Designing a nanobody against a bacterial DUF1788 protein

A tyrosine on a helix, flanked in sequence by glutamates, marks this site on a bacterial DUF1788 domain-containing protein. Nearby lie a strand, another helix and loops bearing charged side chains.

Target sequence: MSDSLSERLAEVLPRITSEAFLSSQGIGNEIACYIFDYPASKELRVREHIEVLLENFSRYHKDKSVLHLDLLDVVVTYLKKRGLFDKTLKMESTKGGAAVLRALKGPLSAEKLRDFIATEYEPTNYDLLLLSGVGSVWPMLRAHSLLNCLHTVVEKTPLVMFYPGSFDGTTLRLFGRITTASRPGTKHYYRAFILVPRGNQP

Starting nanobody: DVQLVESGGGVVQPGGSLRLSCVASGYTVSRYVTGWYRQAPGKEREKVAHITNKGRTSYADSAKGRFTISRDESKNTVYLQMNSLRPEDTAAYYCRARDGLRTKVYWGQGTLVTVSS

Co-folded model of the target and the binder:
């Protein structure tokens, strides 16, 4: 059973380098988000594989332009450019994490981070967008909230998200239990797809 | 490792032309988003133009209609053709490439452009 993660991981590179995948586009004002879900306990194994993917793109798929955003790195870069990073570190050490979360609620809104991503990284300039670090930024940044507003700045670039939890084709459950996509009344501007199905049959 | 080497700067009269070259090593120019930036003394560095991996171009308002960015994959080189040069174009011009895999930015050492009579 744990071998199924390794088999699923091995399928990622062939799928995201195929012409069919790279020419796919969202429909209407939604973006297509391809989810690779995995047990949170396997985070280090998945991070190791992401490094293997990046090395393979660097060495063997030089004709493809890929943007990899680790969300924790994005948040840190954003806070540094806003002049807030050192302040945040000091606040955490003196007042604790709850104070940091309250202070960052405004500055780390999904909309502001979307605008920063558009300006700093220009994701429409790439063939493929890979997102990771979803667990690392929770609860400061909810990946669902960011995805829901990314449609205006990602446009037609295929998006793959590495998600520590489960996705059954309909519902995302962070860490296996926190439902981040199903708050009542929330409209969705993305459609999620399973990147590598479990128990794949011919 | 990634290195970017600019050339083609010099002194030119107003209305003149220059062609800047940025020769890359350690990567393929069609893989990275590559651009030209400039910095006049006492001012912040500003974007002039960029070209994407798929060949789409973008220009600052100050460069539109006068400057053209292009690339030659066989020489692993990105060019900036600058026409109708004005004294306010006087600056150090820098080549920049972004590696999207690691979100890393590389800069060249710059080439000086002086537009004066």
């Amino acid at each position: 059973m744990s071998d199924s993660l390794s088999e699923r991981l091995a399928e990622v590179l062939p799928r995201i380098t195929s012409e069919a995948f790279l020419s796919s586009q969202g429909i209407g004002n939604e973006i297509a988000c391809y989810i690779f879900d995995y047990p949170a306990s396997k985070e280090l194994r998945v991070r190791e594989h992401i490094e293997v993917l990046l090395e393979n793109f660097s060495r063997y798929h030089k004709d493809k332009s890929v943007l990899h955003l680790d969300l924790l790195d994005v948040v840190v870069t954003y806070l540094k450019k806003r002049g807030l990073f050192d302040k945040t570190l000091k606040m955490e050490s003196t007042k604790g994490g709850a104070a940091v979360l309250r202070a960052l609620k405004g500055p780390l809104s999904a909309e502001k981070l979307r605008d920063f991503i558009a300006t700093e990284y220009e994701p429409t300039n790439y063939d493929l967008l890979l997102l990771s670090g979803v667990g690392s930024v929770w609860p400061m940044l909810r990946a669902h909230s960011l995805l829901n507003c990314l449609h205006t700045v990602v446009e037609k670039t295929p998006l793959v998200m590495f998600y520590p939890g489960s996705f059954d084709g309909t519902t995302l459950r962070l860490f296996g239990r926190i439902t981040t996509a199903s708050r009542p009344g929330t409209k969705h501007y993305y459609r999620a797809f399973i990147l590598v199905p479990r128990g794949n049959q011919p | 490792d990634v290195q970017l080497v600019e050339s083609g700067g010099g002194v030119v009269q107003p209305g003149g032309s220059l062609r800047l070259s940025c020769v890359a090593s350690g990567y393929t120019v069609s893989r990275y988003v590559t651009g030209w930036y400039r910095q006049a003394p006492g001012k912040e560095r500003e974007k002039v133009a960029h070209i994407t991996n798929k060949g789409r171009t973008s220009y600052a308002d100050s460069a539109k209609g006068r400057f053209t960015i292009s690339r030659d994959e066989s020489k692993n080189t990105v060019y900036l053709q600058m026409n109708s040069l004005r004294p306010e174009d006087t600056a150090a011009y820098y080549c920049r490439a972004r590696d999207g895999l690691r979100t890393k930015v590389y800069w060249g050492q710059g080439t000086l452009v002086t537009v004066s009579s």

Nothing here is measured: the structures are computed, and each effect comes from comparing predicted interfaces. Numbering runs sequentially along each chain and follows no antibody scheme. Every substitution is made in the binder, starting from the baseline, the best design so far.

1. Problem: The binder's Arg98, in CDR3, rests on target Tyr121, forms a salt bridge with Glu120 and hydrogen-bonds to its backbone. What does R98H do? Solution: It is predicted to be deleterious. Histidine keeps Tyr121 and hydrogen-bonds to target Tyr126, but gives up Glu120. Despite new polar contacts elsewhere, binder Leu101 also loses its backbone bond to target Val66, and the losses may outweigh the gains.

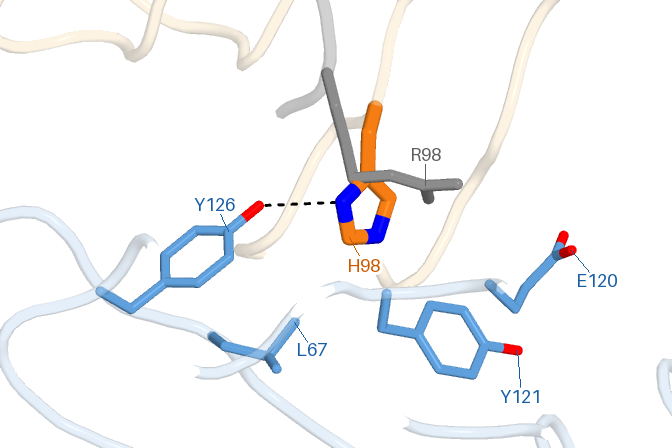
R98H beside target Glu120, Tyr121 and Tyr126, with the old side chain gray, the new one orange and target residues blue. Here and below, any dashes link polar atoms that lie close in one sampled model; the text follows the consensus of the predictions, so the two can differ.

2. Problem: Arg31 in CDR1 touches target Ser58 and Lys62, while Leu101 in CDR3 lies against Leu54, Phe57, Ser58 and Val66. How do R31K and L101F fare together? Solution: They are predicted to diminish binding sharply. The nanobody has no reliable placement; the ring may crowd the target, but neither substitution is tested alone.

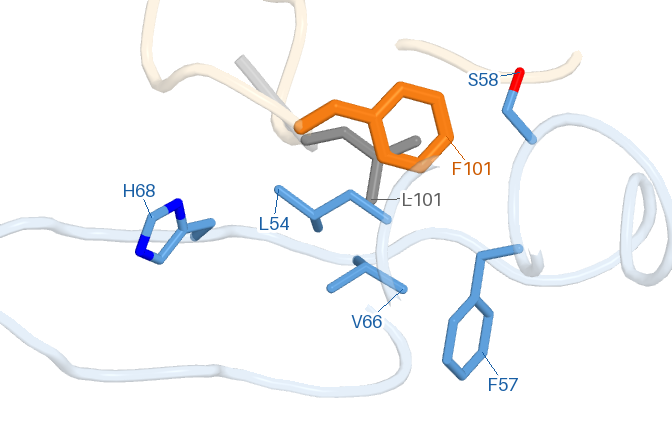
L101F among target Leu54, Phe57, Ser58 and Val66.

3. Problem: Thr103 in CDR3 leans on target Tyr121. What follows from T103W? Solution: This is expected to hurt. Tryptophan reaches target Leu67 as well as Tyr121, but binder Arg98 trades its bonds to Glu120 for a salt bridge with Glu122. The large ring plausibly displaces that arginine.

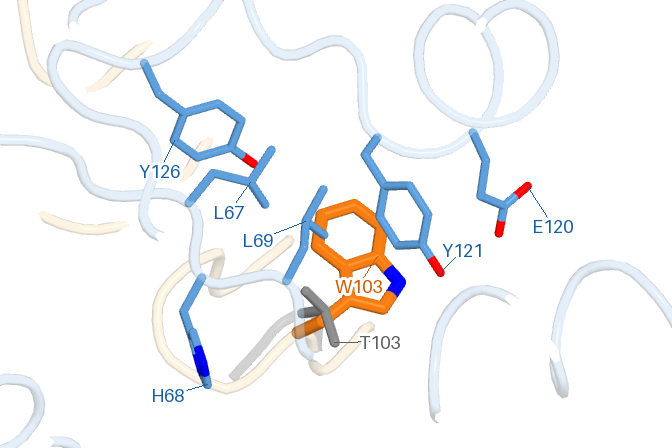
T103W with target Leu67, Glu120 and Tyr121.

4. Problem: Binder Arg98 holds target Glu120 and shares Tyr121 with binder Thr103. What if R98H comes with T103N? Solution: The pair is predicted to be beneficial and becomes the baseline. His98 again engages Tyr121 and Tyr126, Asn103 touches Tyr121, and binder Arg96 bonds to the Glu120 backbone. Binder Lys54 and Arg102 gain links to target Asp63 and Glu55, respectively. Only T103N separates this from variant 1, so asparagine appears to help alongside histidine, perhaps by preserving the backbone bond to Val66.

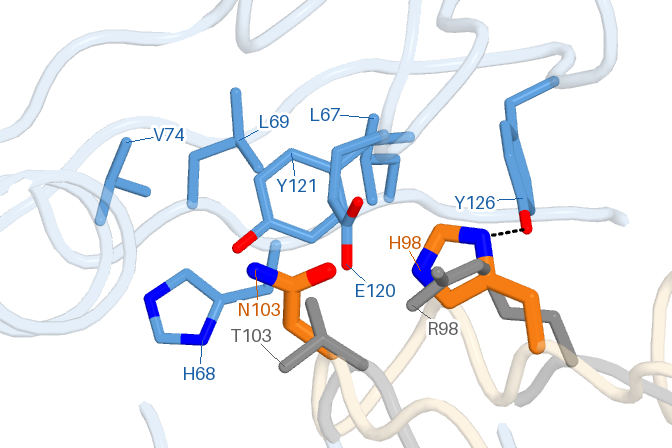
R98H and T103N near target Glu120, Tyr121 and Tyr126.

5. Problem: Gly100 in CDR3 makes a backbone-to-backbone hydrogen bond with His68 on the target strand. What happens with G100R? Solution: The prediction is strongly deleterious, and no dependable complex emerges. Such close pairing probably leaves little room for a side chain, or needs backbone angles that glycine adopts most easily.

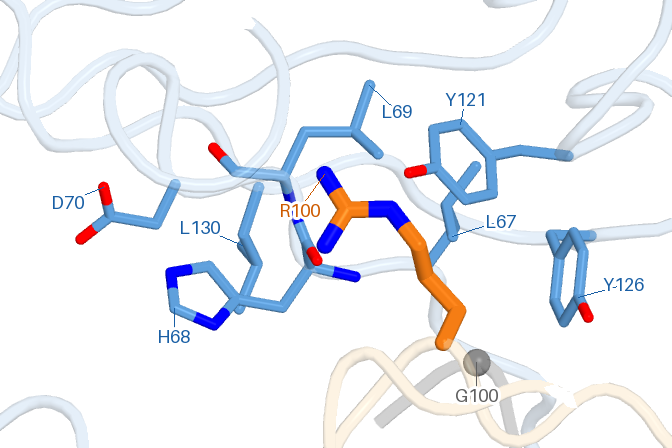
G100R laid onto the baseline pose, near target Leu67, His68 and Tyr126.

6. Problem: Asn53 in CDR2 touches target Ser65. In CDR3, Leu101 lies between target Leu54 and Val66, Arg102 meets Leu54 and Glu55, and Asn103 meets Tyr121. What comes of N53D, L101F, R102T and N103Y? Solution: Together they are expected to hurt greatly. The pose is too uncertain for contacts to explain why, although L101F is shared with variant 2.

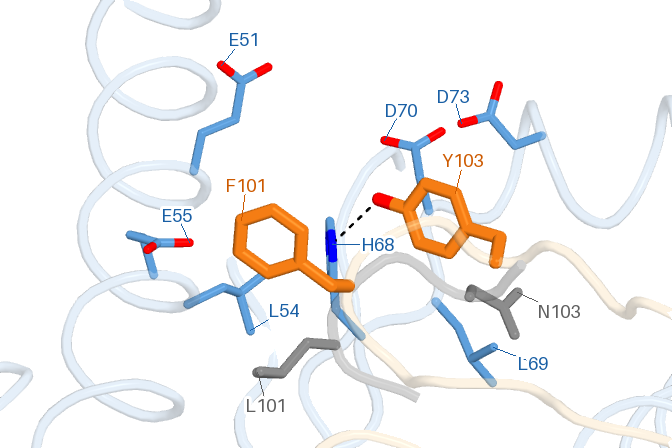
L101F and N103Y with target Leu54, Glu55, His68 and Asp70.

7. Problem: Binder Arg31 now hydrogen-bonds to target Ser58, Gly100 and Leu101 pair with the target strand, and Val105 grazes Glu120. What about R31Y, G100R, L101W and V105Y? Solution: Predicted binding is greatly diminished, with no settled arrangement of the chains. G100R, damaging by itself, could be enough to account for this.

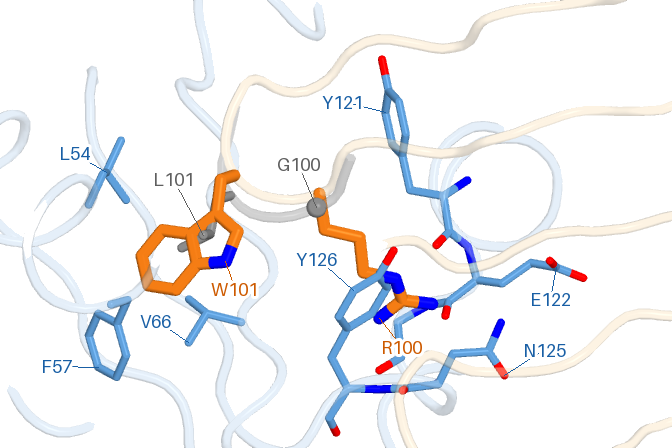
G100R and L101W laid onto the baseline pose, with target Leu54, Phe57, Val66 and Tyr126.

8. Problem: Binder Arg31, Leu101 and Arg102 contact the target helix bearing Leu54 and Ser58, while Gly100 bonds to His68. How do R31F, G100A, L101I and R102L perform? Solution: The set is predicted to be highly deleterious and yields no trustworthy pose. Even alanine may disturb the strand pairing, but the other substitutions could equally be responsible.

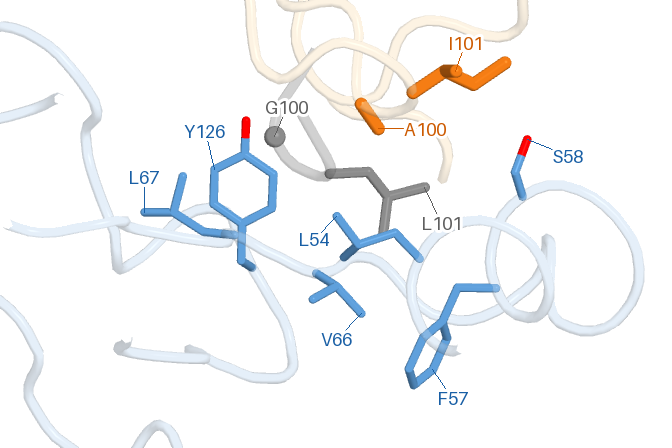
L101I and G100A laid onto the baseline pose, beside target Leu54, Val66 and Leu67.

9. Problem: The backbones of binder Gly100 and Leu101 bond to target His68 and Val66. What is the effect of G100H with L101P? Solution: They are expected to hurt badly, leaving the complex unresolved. Histidine adds bulk, while proline restricts the backbone and lacks an amide hydrogen, so either might break the pairing.

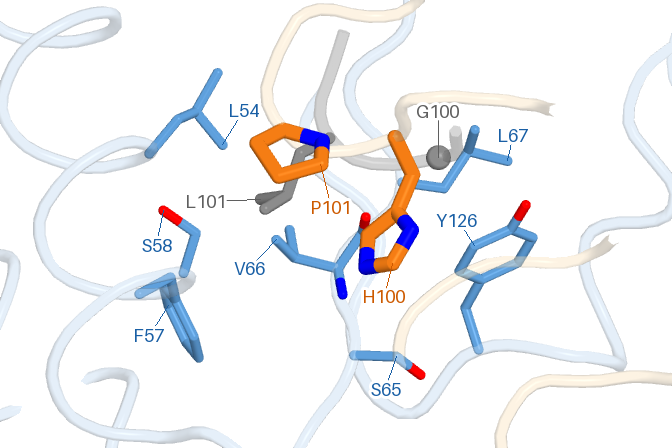
G100H and L101P near target Phe57, Val66 and Leu67.

10. Problem: Thr52 in CDR2 rests on target Asn125, binder Gly100 and Leu101 follow the strand, and Val105 skims Glu120. Where do T52E, G100Y, L101Y and V105I lead? Solution: This variant is predicted to diminish binding severely. No credible placement is found; crowding by the adjacent tyrosines is a possible cause.

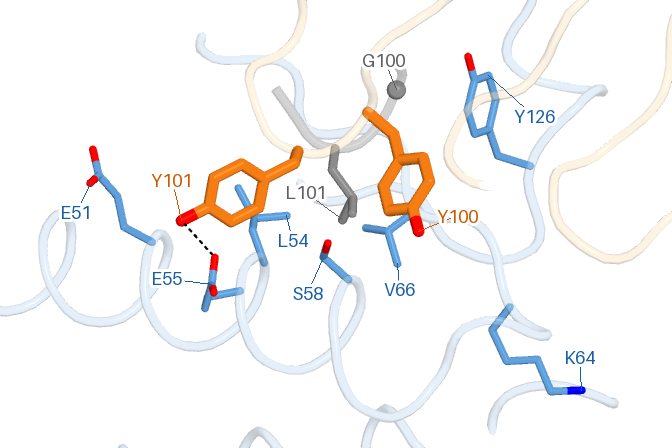
L101Y and G100Y with target Leu54, Ser58, Val66 and Tyr126.

11. Problem: Binder Asn103 sits against target Tyr121. What does N103A change? Solution: It is predicted to be strongly deleterious. Alanine still touches Tyr121, and binder Arg102 loses its salt bridge to target Glu55. These contacts hardly explain so large an effect, though asparagine may help shape the loop.

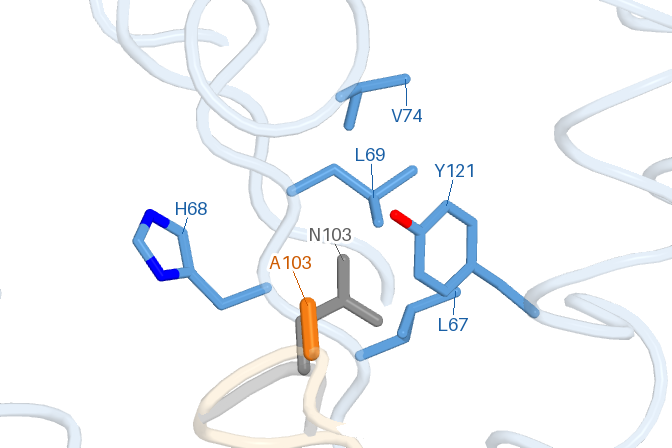
N103A beside target Leu67, His68 and Tyr121.

12. Problem: Binder Asn53 lies against Ser65 on the target strand. How does N53V fare? Solution: It is predicted to boost binding and joins the baseline. Valine keeps the Ser65 contact, while binder Arg56 regains a bond to the backbone of target Thr124 and Lys54 loses its bond to Asp63. A compact, branched side chain may seat CDR2 more favorably.

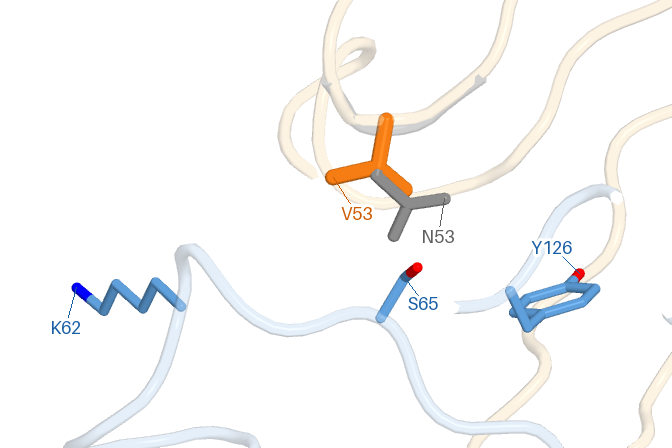
N53V with target Lys62, Ser65 and Tyr126.

13. Problem: Binder Tyr32 has no lasting target contact, His50 hydrogen-bonds to target Asn125, Thr52 touches that same residue, and Leu101 nestles against Leu54, Phe57, Ser58 and Val66. What results from Y32L, H50T, T52V and L101A? Solution: The combination is expected to help, and all of it is carried forward. Leu32 makes no steady contact, Thr50 only brushes target Glu122 and Asn125, and Val52 rests on Asn125. Ala101 sheds the leucine's packing but keeps the backbone bond to Val66. Binder His98 adds a bond from its backbone to Tyr126, and Lys54 meets Asp63, while Arg102 leaves target Glu51 and Leu54. CDR3 may be settling toward the tyrosines, but no single substitution can take the credit.

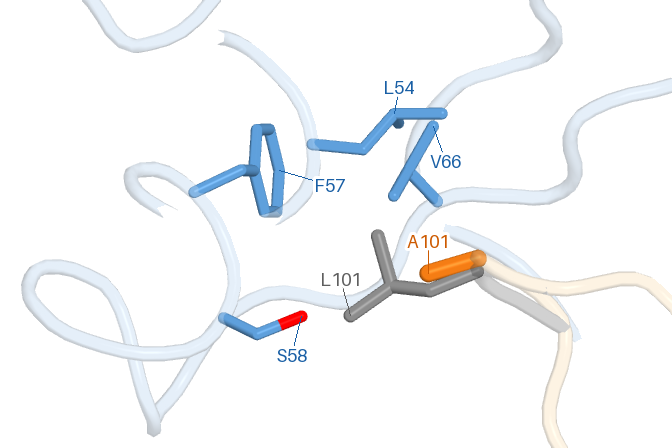
L101A among target Leu54, Phe57, Ser58 and Val66.

14. Problem: Binder His98 lies against target Tyr121 and Tyr126, hydrogen-bonding to the latter. What does H98M do? Solution: Binding is predicted to diminish. Methionine only grazes these rings and target Leu67, and binder Lys54 loses its salt bridge with Asp127. A flexible, nonpolar chain seems a poor replacement for a compact, hydrogen-bonding ring.

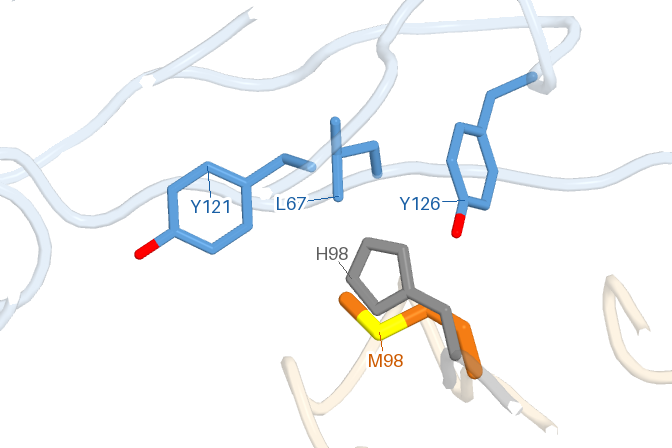
H98M with target Leu67, Tyr121 and Tyr126.

15. Problem: Binder His98 and Asn103 both touch target Tyr121, and His98 also holds Tyr126. What if H98Y and N103Y are combined? Solution: They are expected to hurt severely. The nanobody cannot be placed with confidence; the larger rings may not fit, though their separate effects are unknown.

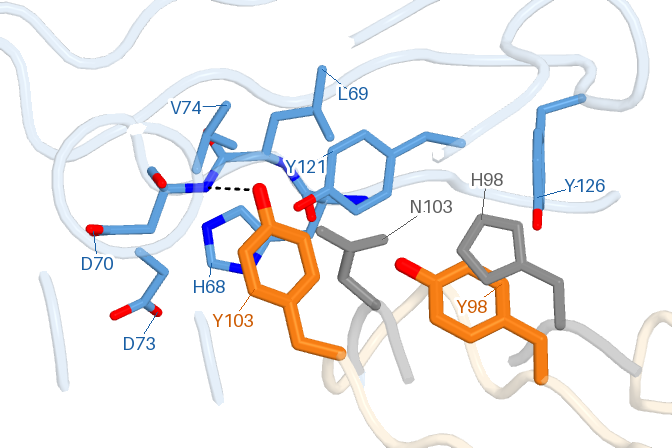
N103Y and H98Y near target His68, Tyr121 and Tyr126.

16. Problem: In CDR2, Lys54 touches target Asp63 and forms a salt bridge with Asp127, while Arg56 bonds to the Thr124 backbone. How do K54Y and R56Y compare? Solution: The pair is predicted to be deleterious. Tyr54 keeps only Asp63, and Tyr56 finds no stable partner. Binder His98 and Asn103 gain contacts with target Tyr121 and Leu67, but these apparently cannot offset removing positive charges beside an acidic surface.

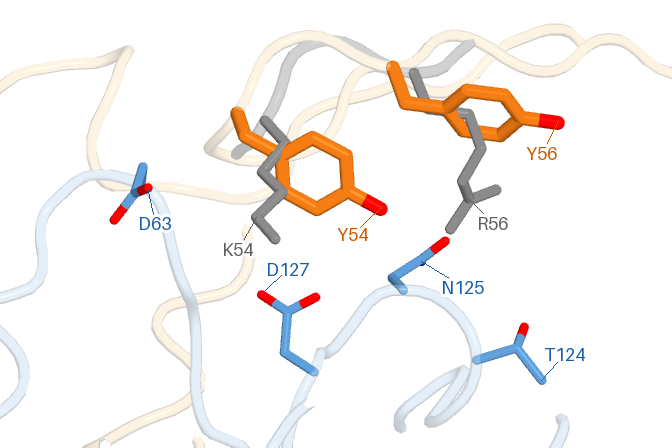
K54Y and R56Y with target Asp63, Thr124 and Asp127.

The best design overall is variant 13, predicted to bind far better than the start. It carries Y32L, H50T, T52V, N53V, R98H, L101A and T103N.

Final sequence: DVQLVESGGGVVQPGGSLRLSCVASGYTVSRLVTGWYRQAPGKEREKVATIVVKGRTSYADSAKGRFTISRDESKNTVYLQMNSLRPEDTAAYYCRAHDGARNKVYWGQGTLVTVSS

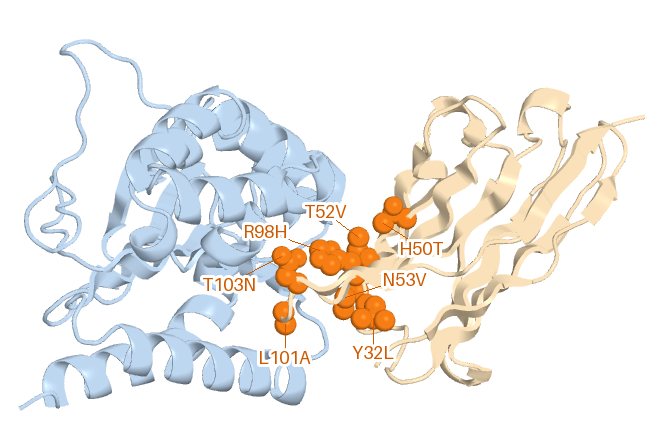
The whole final complex, with the target pale blue, the binder pale orange and side chains that differ from the start as orange spheres.

What, then, does this target want? The predictions favor a CDR3 whose backbone pairs with target Val66 and His68, with glycine at binder position 100. Alanine suffices at 101, at least with its accompanying substitutions. Against target Tyr121 and Tyr126, they favor the medium-sized polar pair His98 and Asn103.

In CDR2, the preferred design sets valines at 52 and 53 against target Asn125 and Ser65. Basic binder residues complete the interface: Lys54 meets Asp127, framework Lys47 meets Glu122, and Arg56 and Arg96 reach the backbones of Thr124 and Glu120.

The predictions argue against replacing binder Gly100, putting methionine at 98, shrinking or greatly enlarging 103, and exchanging both Lys54 and Arg56 for tyrosine. Aromatic residues at 101 also look unfavorable, although they appear only in combinations.